User: The target is a TetR family transcriptional regulator from Psychrobacter.

Target sequence: MDARTKILNAASELFLEGGGDALSVRAISKRAGLSTIGIYSHFQGKQGILDALYIEGFNLVREAMDVIPEGRANKEQVLEACLGYLNVGEKYEAHYRLIFGESDAGYQPSIEAIAARDSAFSKLVRVAGSYLLEDASVTQRRQIALDIWAIVHGYVSISHHVVFADELELDWKTMALRVVEVQLDASDLTKAKYQ

Starting nanobody: QVQLVESGGGLVQPGGSLRLSCAASGFMFDLFAMNWVRQPPGKGLEWVSDISDDGTSTTYADSVEGRFTIIRDNDKKMVYLQMTSLKTEDTAVYYCARGIRLRIAGSDHYLFRYEGQGTQVTVSS

Predicted complex (target, then binder):
């Protein structure tokens, strides 16, 4: 395992254990078994580590939504993209909480981190928005993407929450996908009005 | 793009054994549960078995439990189906599939993807 990977793994573990306050170059150095000089040579400090984790998290989300619709997406393609998203939220809790959950008030994403975020959201808009008819506006396509994101984000967030995680069934991803399907069915009714 | 390529099918006598293979590419393989499904002649798709993303949990259809074993190798991005004590009713085209079983809108539904032509298993004397 190379030094870069050791540093990112250490940072992820510390973040999951204690949130953003647990992340310091000294703590990461100790967990990774590297000097603080070694940390700075790879990431230029805490900011560089946070940018790398942020980028990695959004790339995981984007890559997990691995549907590339040609023309209009069908319902199953949208649900498959959502399943990928939910699996990232389940398997990569530290990344997920960093990119969507508890922002560090002092963290300002780099240009590259912002590009990764925008690329992941554009993927969701492309998949979910292509479910709509060809004459749907950009605004309508963004709105259905936001609606779907709110649903899948809500279920992942509840699944991570210490107090509320026990309220979810073992098949909470199935529950999330059912609600997404209801949302897609509702858009079919709106779609019919504008045909 | 997601690709799943099945192989290892063939003609076998009742009581025989086969091992099916599925090579996966184009997606984050270790993020997803994997399945075997089959299509008997003139019938619809029938779920056979699944295996969790880390390989620690497996389930089987009642008709194959105790005879079939699903295995995955995340390093090689492979899924296998070890079949033993084969019966004539196991004759089908077998497909490897990514996804889960789920209930959508009150109906059971299988959120699966099939990316190859499947592999034919024929059990006859």
């Amino acid at each position: 395992m190379d030094a870069r990977t050791k540093i990112l793994n250490a940072a992820s573990e510390l973040f999951l254990e204690g949130g953003g306050d647990a992340l310091s170059v000294r703590a990461i150095s100790k967990r990774a078994g590297l000097s603080t000089i070694g940390i700075y040579s790879h990431f230029q400090g805490k900011q560089g580590i946070l940018d790398a984790l942020y980028i990695e998290g959004f790339n995981l989300v984007r890559e997990a939504m691995d549907v590339i619709p040609e023309g209009r997406a069908n319902k199953e393609q949208v649900l498959e993209a959502c399943l990928g998203y939910l699996n990232v939220g389940e398997k990569y809790e530290a990344h997920y909480r960093l990119i969507f959950g508890e922002s560090d008030a002092g963290y300002q994403p780099s240009i590259e981190a912002i590009a990764a975020r925008d690329s992941a959201f554009s993927k969701l808009v492309r998949v979910a928005g292509s479910y709509l008819l060809e004459d749907a506006s950009v605004t309508q396509r963004r709105q259905i993407a936001l609606d779907i994101w709110a649903i899948v984000h809500g279920y992942v967030s509840i699944s991570h929450h210490v107090v509320f995680a026990d309220e979810l069934e073992l098949d909470w991803k199935t529950m999330a996908l059912r609600v997404v399907e209801v949302q897609l069915d509702a858009s079919d009714l709106t779609k019919a009005k504008y045909q | 793009q997601v690709q799943l390529v099945e192989s290892g099918g063939g003609l076998v006598q009742p009581g025989g054994s086969l091992r099916l293979s599925c090579a996966a590419s184009g997606f984050m393989f270790d993020l997803f549960a994997m399945n075997w499904v089959r299509q008997p002649p003139g019938k619809g798709l029938e779920w056979v078995s699944d295996i969790s993303d880390d390989g620690t949990s497996t389930t089987y259809a009642d008709s194959v439990e105790g005879r079939f074993t699903i295995i995955r190798d995340n390093d090689k991005k492979m899924v296998y189906l070890q079949m033993t004590s084969l019966k004539t009713e196991d004759t089908a085209v077998y497909y490897c599939a990514r996804g889960i079983r789920l209930r959508i809108a009150g109906s059971d539904h299988y959120l699966f993807r099939y990316e190859g032509q499947g592999t034919q298993v024929t059990v006859s004397s």

Where is the site?

Reply: It is a mostly helical surface, where target A64, L79, L83, V88 and L177 lie among charged residues such as D66, E80, K91 and R178. Numbering is sequential along each chain, with no antibody scheme, and all substitutions are in the binder. Every structure and outcome here is computed, not measured.

User: What do I100H, L102V and R103D do?

Reply: I100 rests on target L83, L102 meets target T174 and L177, and R103 makes a backbone hydrogen bond with target R178. The design ranks better and becomes the parent sequence. H100 adds contact with target K173 and L177 and hydrogen bonds to D171 and T174, while V102 only grazes the surface. D103 keeps the backbone bond and probably relieves repulsion from target R178. Binder R113 also gains a salt bridge to target D66.

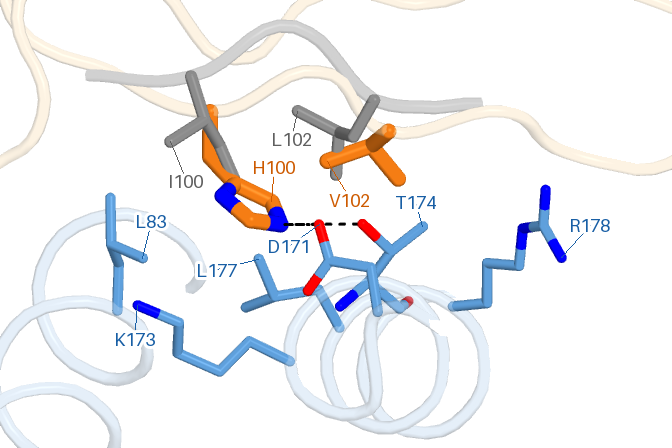
I100H and L102V near target L83, T174 and L177, with old side chains gray, new ones orange and target residues blue. These views use one predicted model apiece and draw its polar contacts as dashes; a bond that most other predictions lack is treated as absent in the text.

User: And D30E, H100M and R113H?

Reply: D30 has a backbone hydrogen bond with target K91, H100 bonds to target D171 and T174, and R113 pairs with target D66. This design scores far below the parent, with no reliable placement. Losing arginine's charge or histidine's hydrogen bonds may contribute.

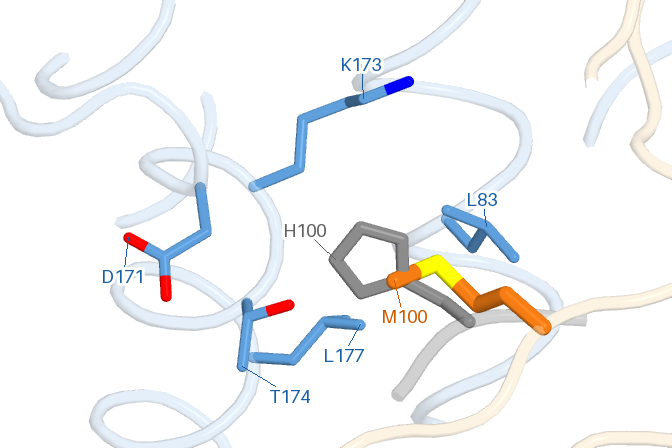
H100M near target L83, D171 and T174.

User: What about R98I with L111I?

Reply: R98 forms salt bridges with target D66 and E80, and L111 lies against target E76, L79, E80 and L83. The pair comes out far behind in the prediction, and its pose is uncertain. Isoleucine cannot replace those bridges, and its branching may fit poorly at 111.

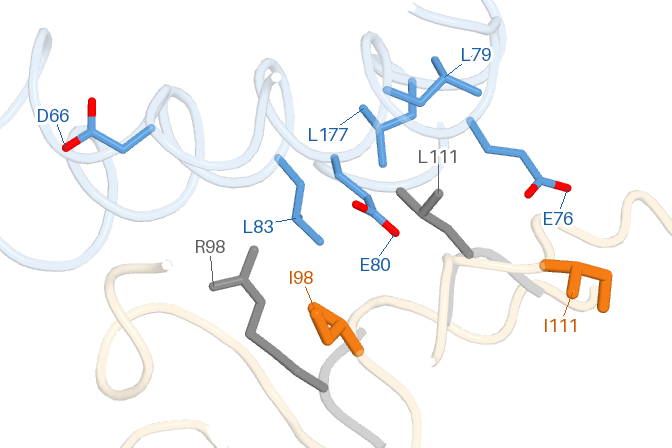
R98I and L111I near target D66, L79 and E80.

User: How do L31F and R113K fare?

Reply: L31 nestles among target A64, N87, V88 and K91, while R113 meets target D66 and E80. The design ranks far worse, without a dependable pose. Phenylalanine may be too bulky, or lysine may miss arginine's bonding geometry.

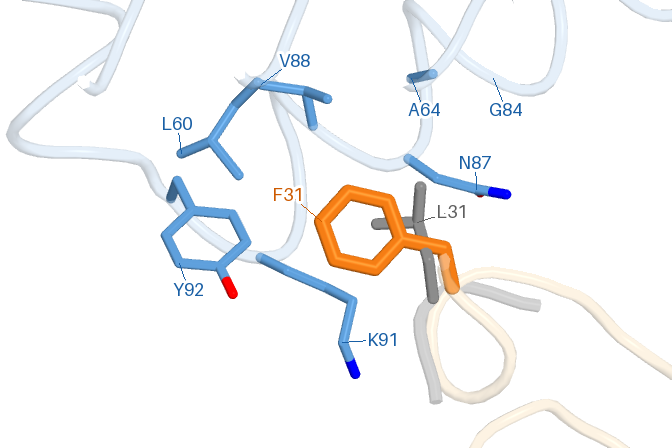
L31F among target A64, N87, V88 and K91.

User: What happens with V102L and F112L?

Reply: V102 skims target T174, L177 and R178, and F112 brushes target E80. This design comes out ahead and is the new parent sequence. The restored L102 settles against target L177, while L112 remains peripheral. Leucine's longer reach at 102 may help, though neither substitution is tested alone.

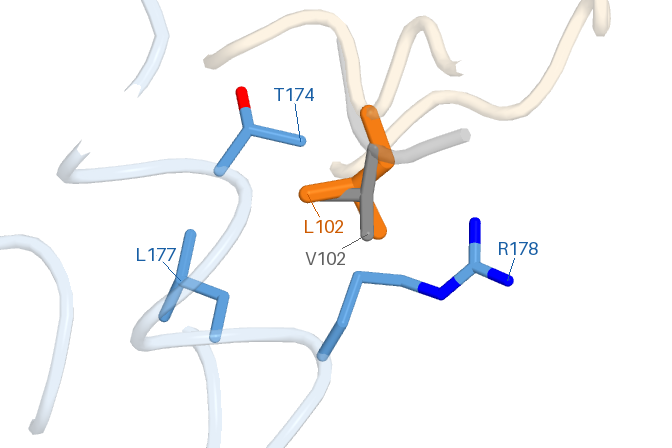
V102L beside target T174, L177 and R178.

User: And M28K with F32Y?

Reply: M28 lies on target E63 and A64, and F32 covers target L83 and G84. The result scores far below the parent, with no clear docking position. Both substitutions add polarity where nonpolar packing may be preferred.

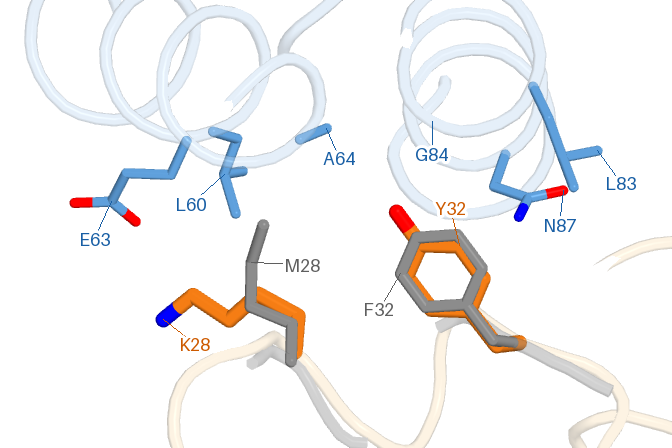
M28K and F32Y near target E63, A64, L83 and G84.

User: What about G99E and I104P?

Reply: G99 lightly touches target L83, and I104 leans on target R178. The design falls far behind, its placement unresolved. Replacing glycine and introducing proline both restrict the backbone, which could distort this loop.

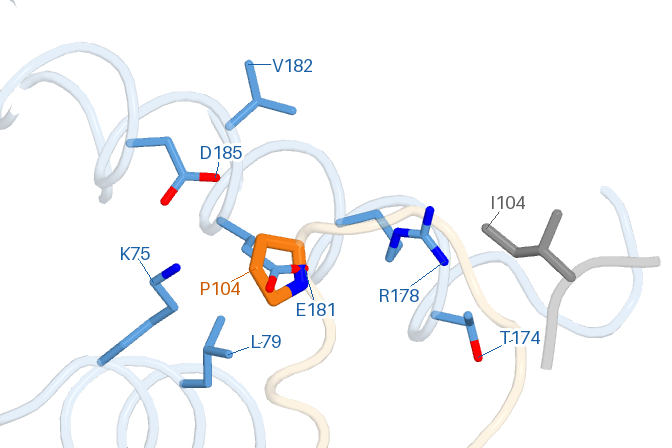
I104P laid onto the parent's pose, near target R178 and E181.

User: How about M28R, F32W and I104G?

Reply: M28 contacts target E63 and A64, F32 target L83 and G84, and I104 target R178. Together the substitutions rank far worse and yield no trustworthy pose. Tryptophan could crowd the helix, or arginine could disturb the packing at 28.

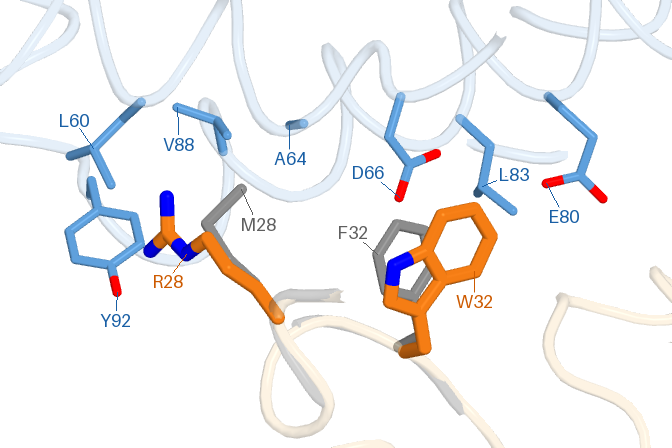
M28R and F32W laid onto the parent's pose, near target A64 and L83.

User: And I104G with D103L?

Reply: I104 sits against target R178, while D103 just reaches target T174. The design ranks about level, so the parent sequence stays. L103 remains marginal and G104 only brushes target R178. Packing at 104 seems dispensable here, which points to M28R or F32W in the previous design.

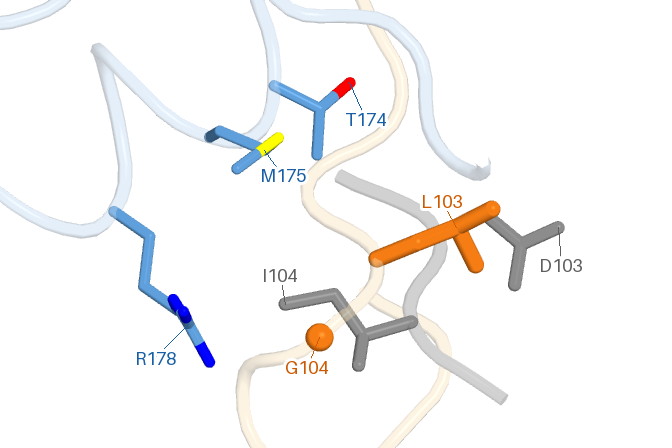
D103L and I104G near target T174 and R178.

User: What do M28R, L31F and H109S give?

Reply: M28 meets target E63 and A64, L31 fills a pocket of target A64, N87, V88, K91 and Y92, and H109 grazes target R178. The design scores far below the parent and cannot be placed reliably. M28R and L31F each appear in earlier losses, so either could be responsible.

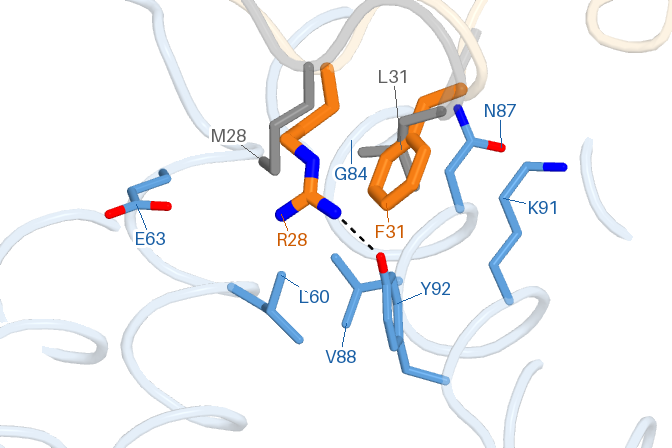
M28R and L31F near target E63, V88 and Y92.

User: What about L31Q and H100G?

Reply: L31 occupies that pocket, while H100 touches target L83, K173 and L177 and hydrogen bonds to T174. This pair comes out far behind, with no settled pose. Glutamine may be too polar for the pocket, and glycine leaves no side chain to pack.

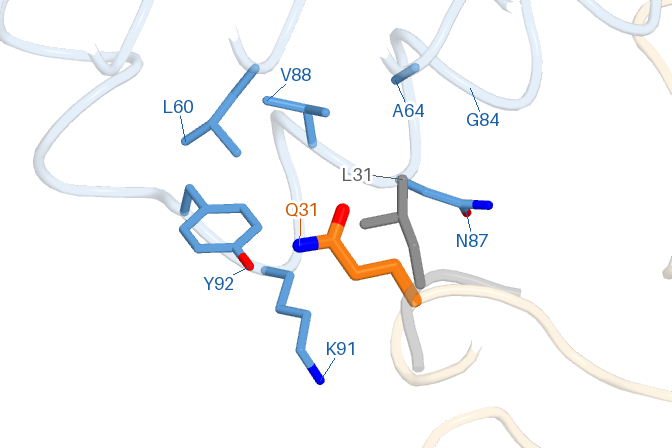
L31Q laid onto the parent's pose, among target A64, V88 and Y92.

User: And L31N with F32L?

Reply: These neighbors cover adjoining patches, L31 around target V88 and F32 over target L83 and G84. The design ranks far worse, and its interface is uncertain. A polar residue at 31 and a smaller one at 32 probably erode hydrophobic packing.

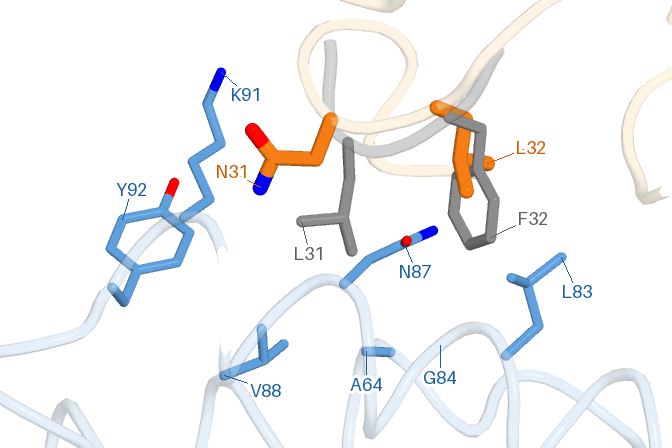
L31N and F32L laid onto the parent's pose, near target L83, G84 and V88.

User: How do H100I and A105S fare?

Reply: H100 contacts target L83, K173, T174 and L177, whereas A105 has no consistent partner. The design scores far above the parent sequence and replaces it. The restored I100 touches only target L83, and S105 makes backbone hydrogen bonds with target K75 and E181.

Nearby, L102 gains target R178, I104 shifts from target R178 to E76, and R113 adds a salt bridge to target E80. Binder R101 loses a backbone bond with target T174, and L111 leaves target L83. Serine may anchor a rearranged loop, but its effect is not separated from isoleucine's.

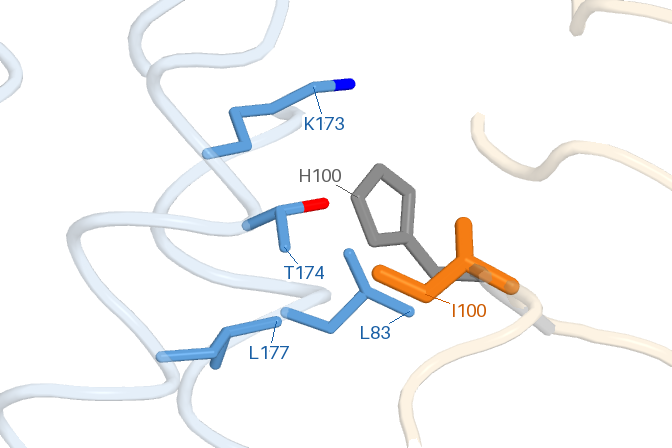
H100I near target L83, K173, T174 and L177.

User: What about D30E, I100L and L111V?

Reply: D30 bonds with target K91, I100 rests on target L83, and L111 spans target E76, L79 and E80. The design comes out far behind, lacking a credible pose. Each substitution preserves chemical character, so length and branching probably matter somewhere among them.

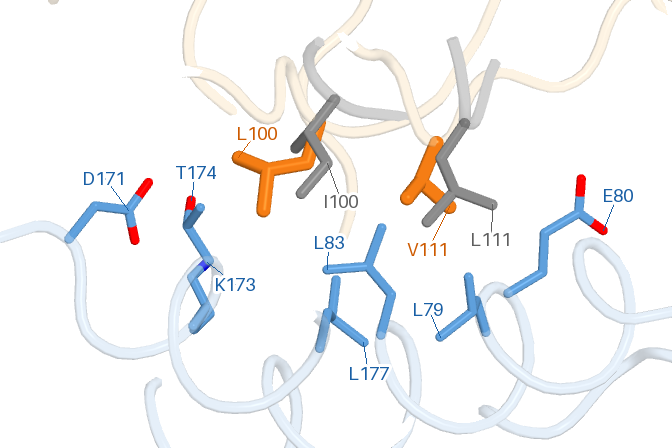
I100L and L111V near target L79, E80 and L83.

User: And I100V with L111K?

Reply: I100 and L111 touch the same target helix, from E76 to L83. This design ranks far worse, with no convincing placement. Lysine might suit the nearby glutamates, but losing leucine's packing or shortening residue 100 may cost more.

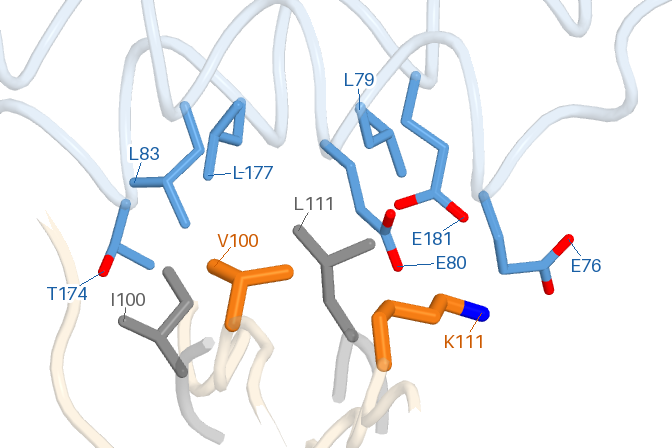
I100V and L111K near target E76, L79, E80 and L83.

User: What do S105H and H109Q do?

Reply: S105 has backbone bonds with target K75 and E181, and H109 now hydrogen bonds to target E76. The design scores below the parent. Neither new residue holds a steady contact. I104 moves from target E76 back to R178, L102 loses target R178, and L111 regains target L83. This reversal suggests that the lost bonds help position the loop.

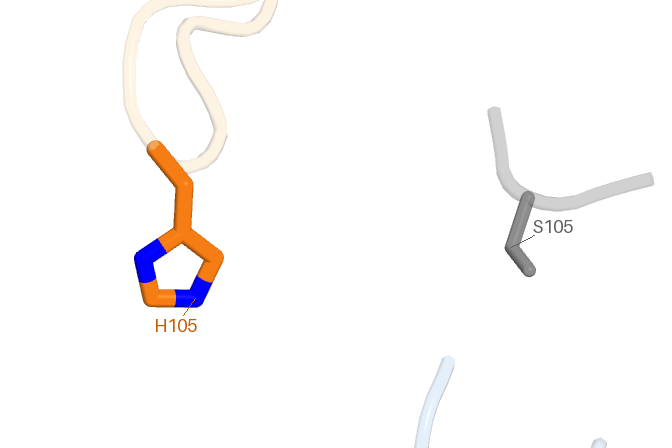
S105H with the old binder laid onto the new pose, and no target residue close enough to draw.

User: How about L31G, D53Q and S105E?

Reply: L31 sits in its pocket, D53 pairs with target K91 near E90, and S105 bonds with target K75 and E181. The design lands far behind, and its pose is unresolved. An emptied pocket, a lost salt bridge and repulsion from target E181 are all plausible causes.

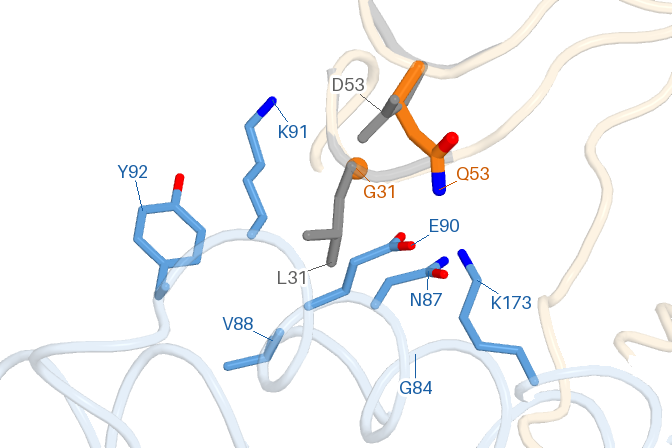
L31G and D53Q laid onto the parent's pose, near target V88, E90 and K91.

User: And D30S with R113Y?

Reply: D30 has its backbone bond with target K91, and R113 bridges to target D66 and E80. The design ranks far worse. S30 keeps the bond, but Y113 loses both bridges and merely brushes target E80, while S105 loses its bond with target K75. The missing positive charge at 113 is the likelier cause, though it is not isolated.

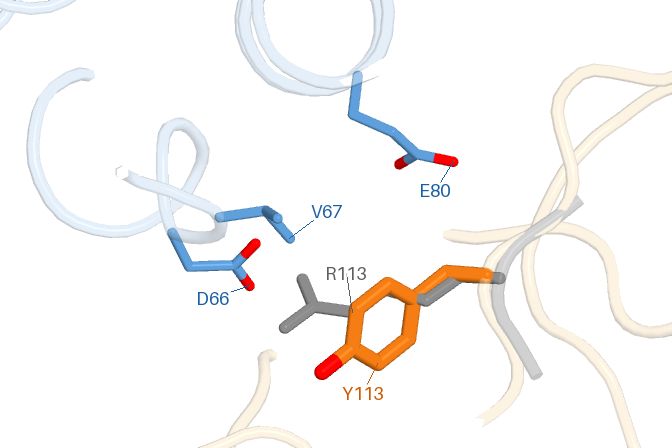
R113Y near target D66, V67 and E80.

User: Which design ranks best overall?

Reply: The parent sequence produced by H100I and A105S: QVQLVESGGGLVQPGGSLRLSCAASGFMFDLFAMNWVRQPPGKGLEWVSDISDDGTSTTYADSVEGRFTIIRDNDKKMVYLQMTSLKTEDTAVYYCARGIRLDISGSDHYLLRYEGQGTQVTVSS

It ranks far better than the start, with a confidently predicted interface. Because positions 100 and 102 return to their starting residues, it differs only by R103D, A105S and F112L.

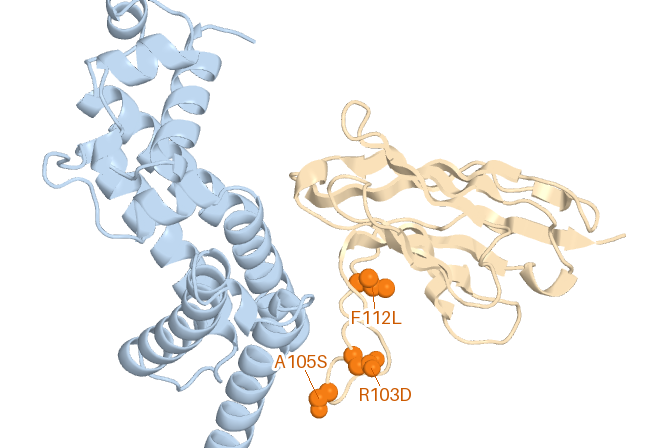
The whole final complex, with the target pale blue, the binder pale orange and side chains that differ from the start as orange spheres.

User: What does this target want from a binder?

Reply: The predictions favor closely fitting hydrophobic side chains: M28 on target E63 and A64, L31 in the pocket around target V88, F32 over target G84, I100 on target L83, L102 on target L177 and L111 by target L79. Around these they favor complementary charges, with R98 and R113 facing the acidic patch of target D66 and E80, and D53 facing target K91. In the long loop, they favor hydrogen bonding from a small S105 and from H109, and probably no positive charge at 103.

Positions 103 and 104 look tolerant in the one parent where they change as a pair. Designs that resize or add polarity to 28, 31 or 32, replace L111, or remove either arginine rank far worse. Since substitutions always come in groups, these are patterns to avoid rather than proven effects of single residues.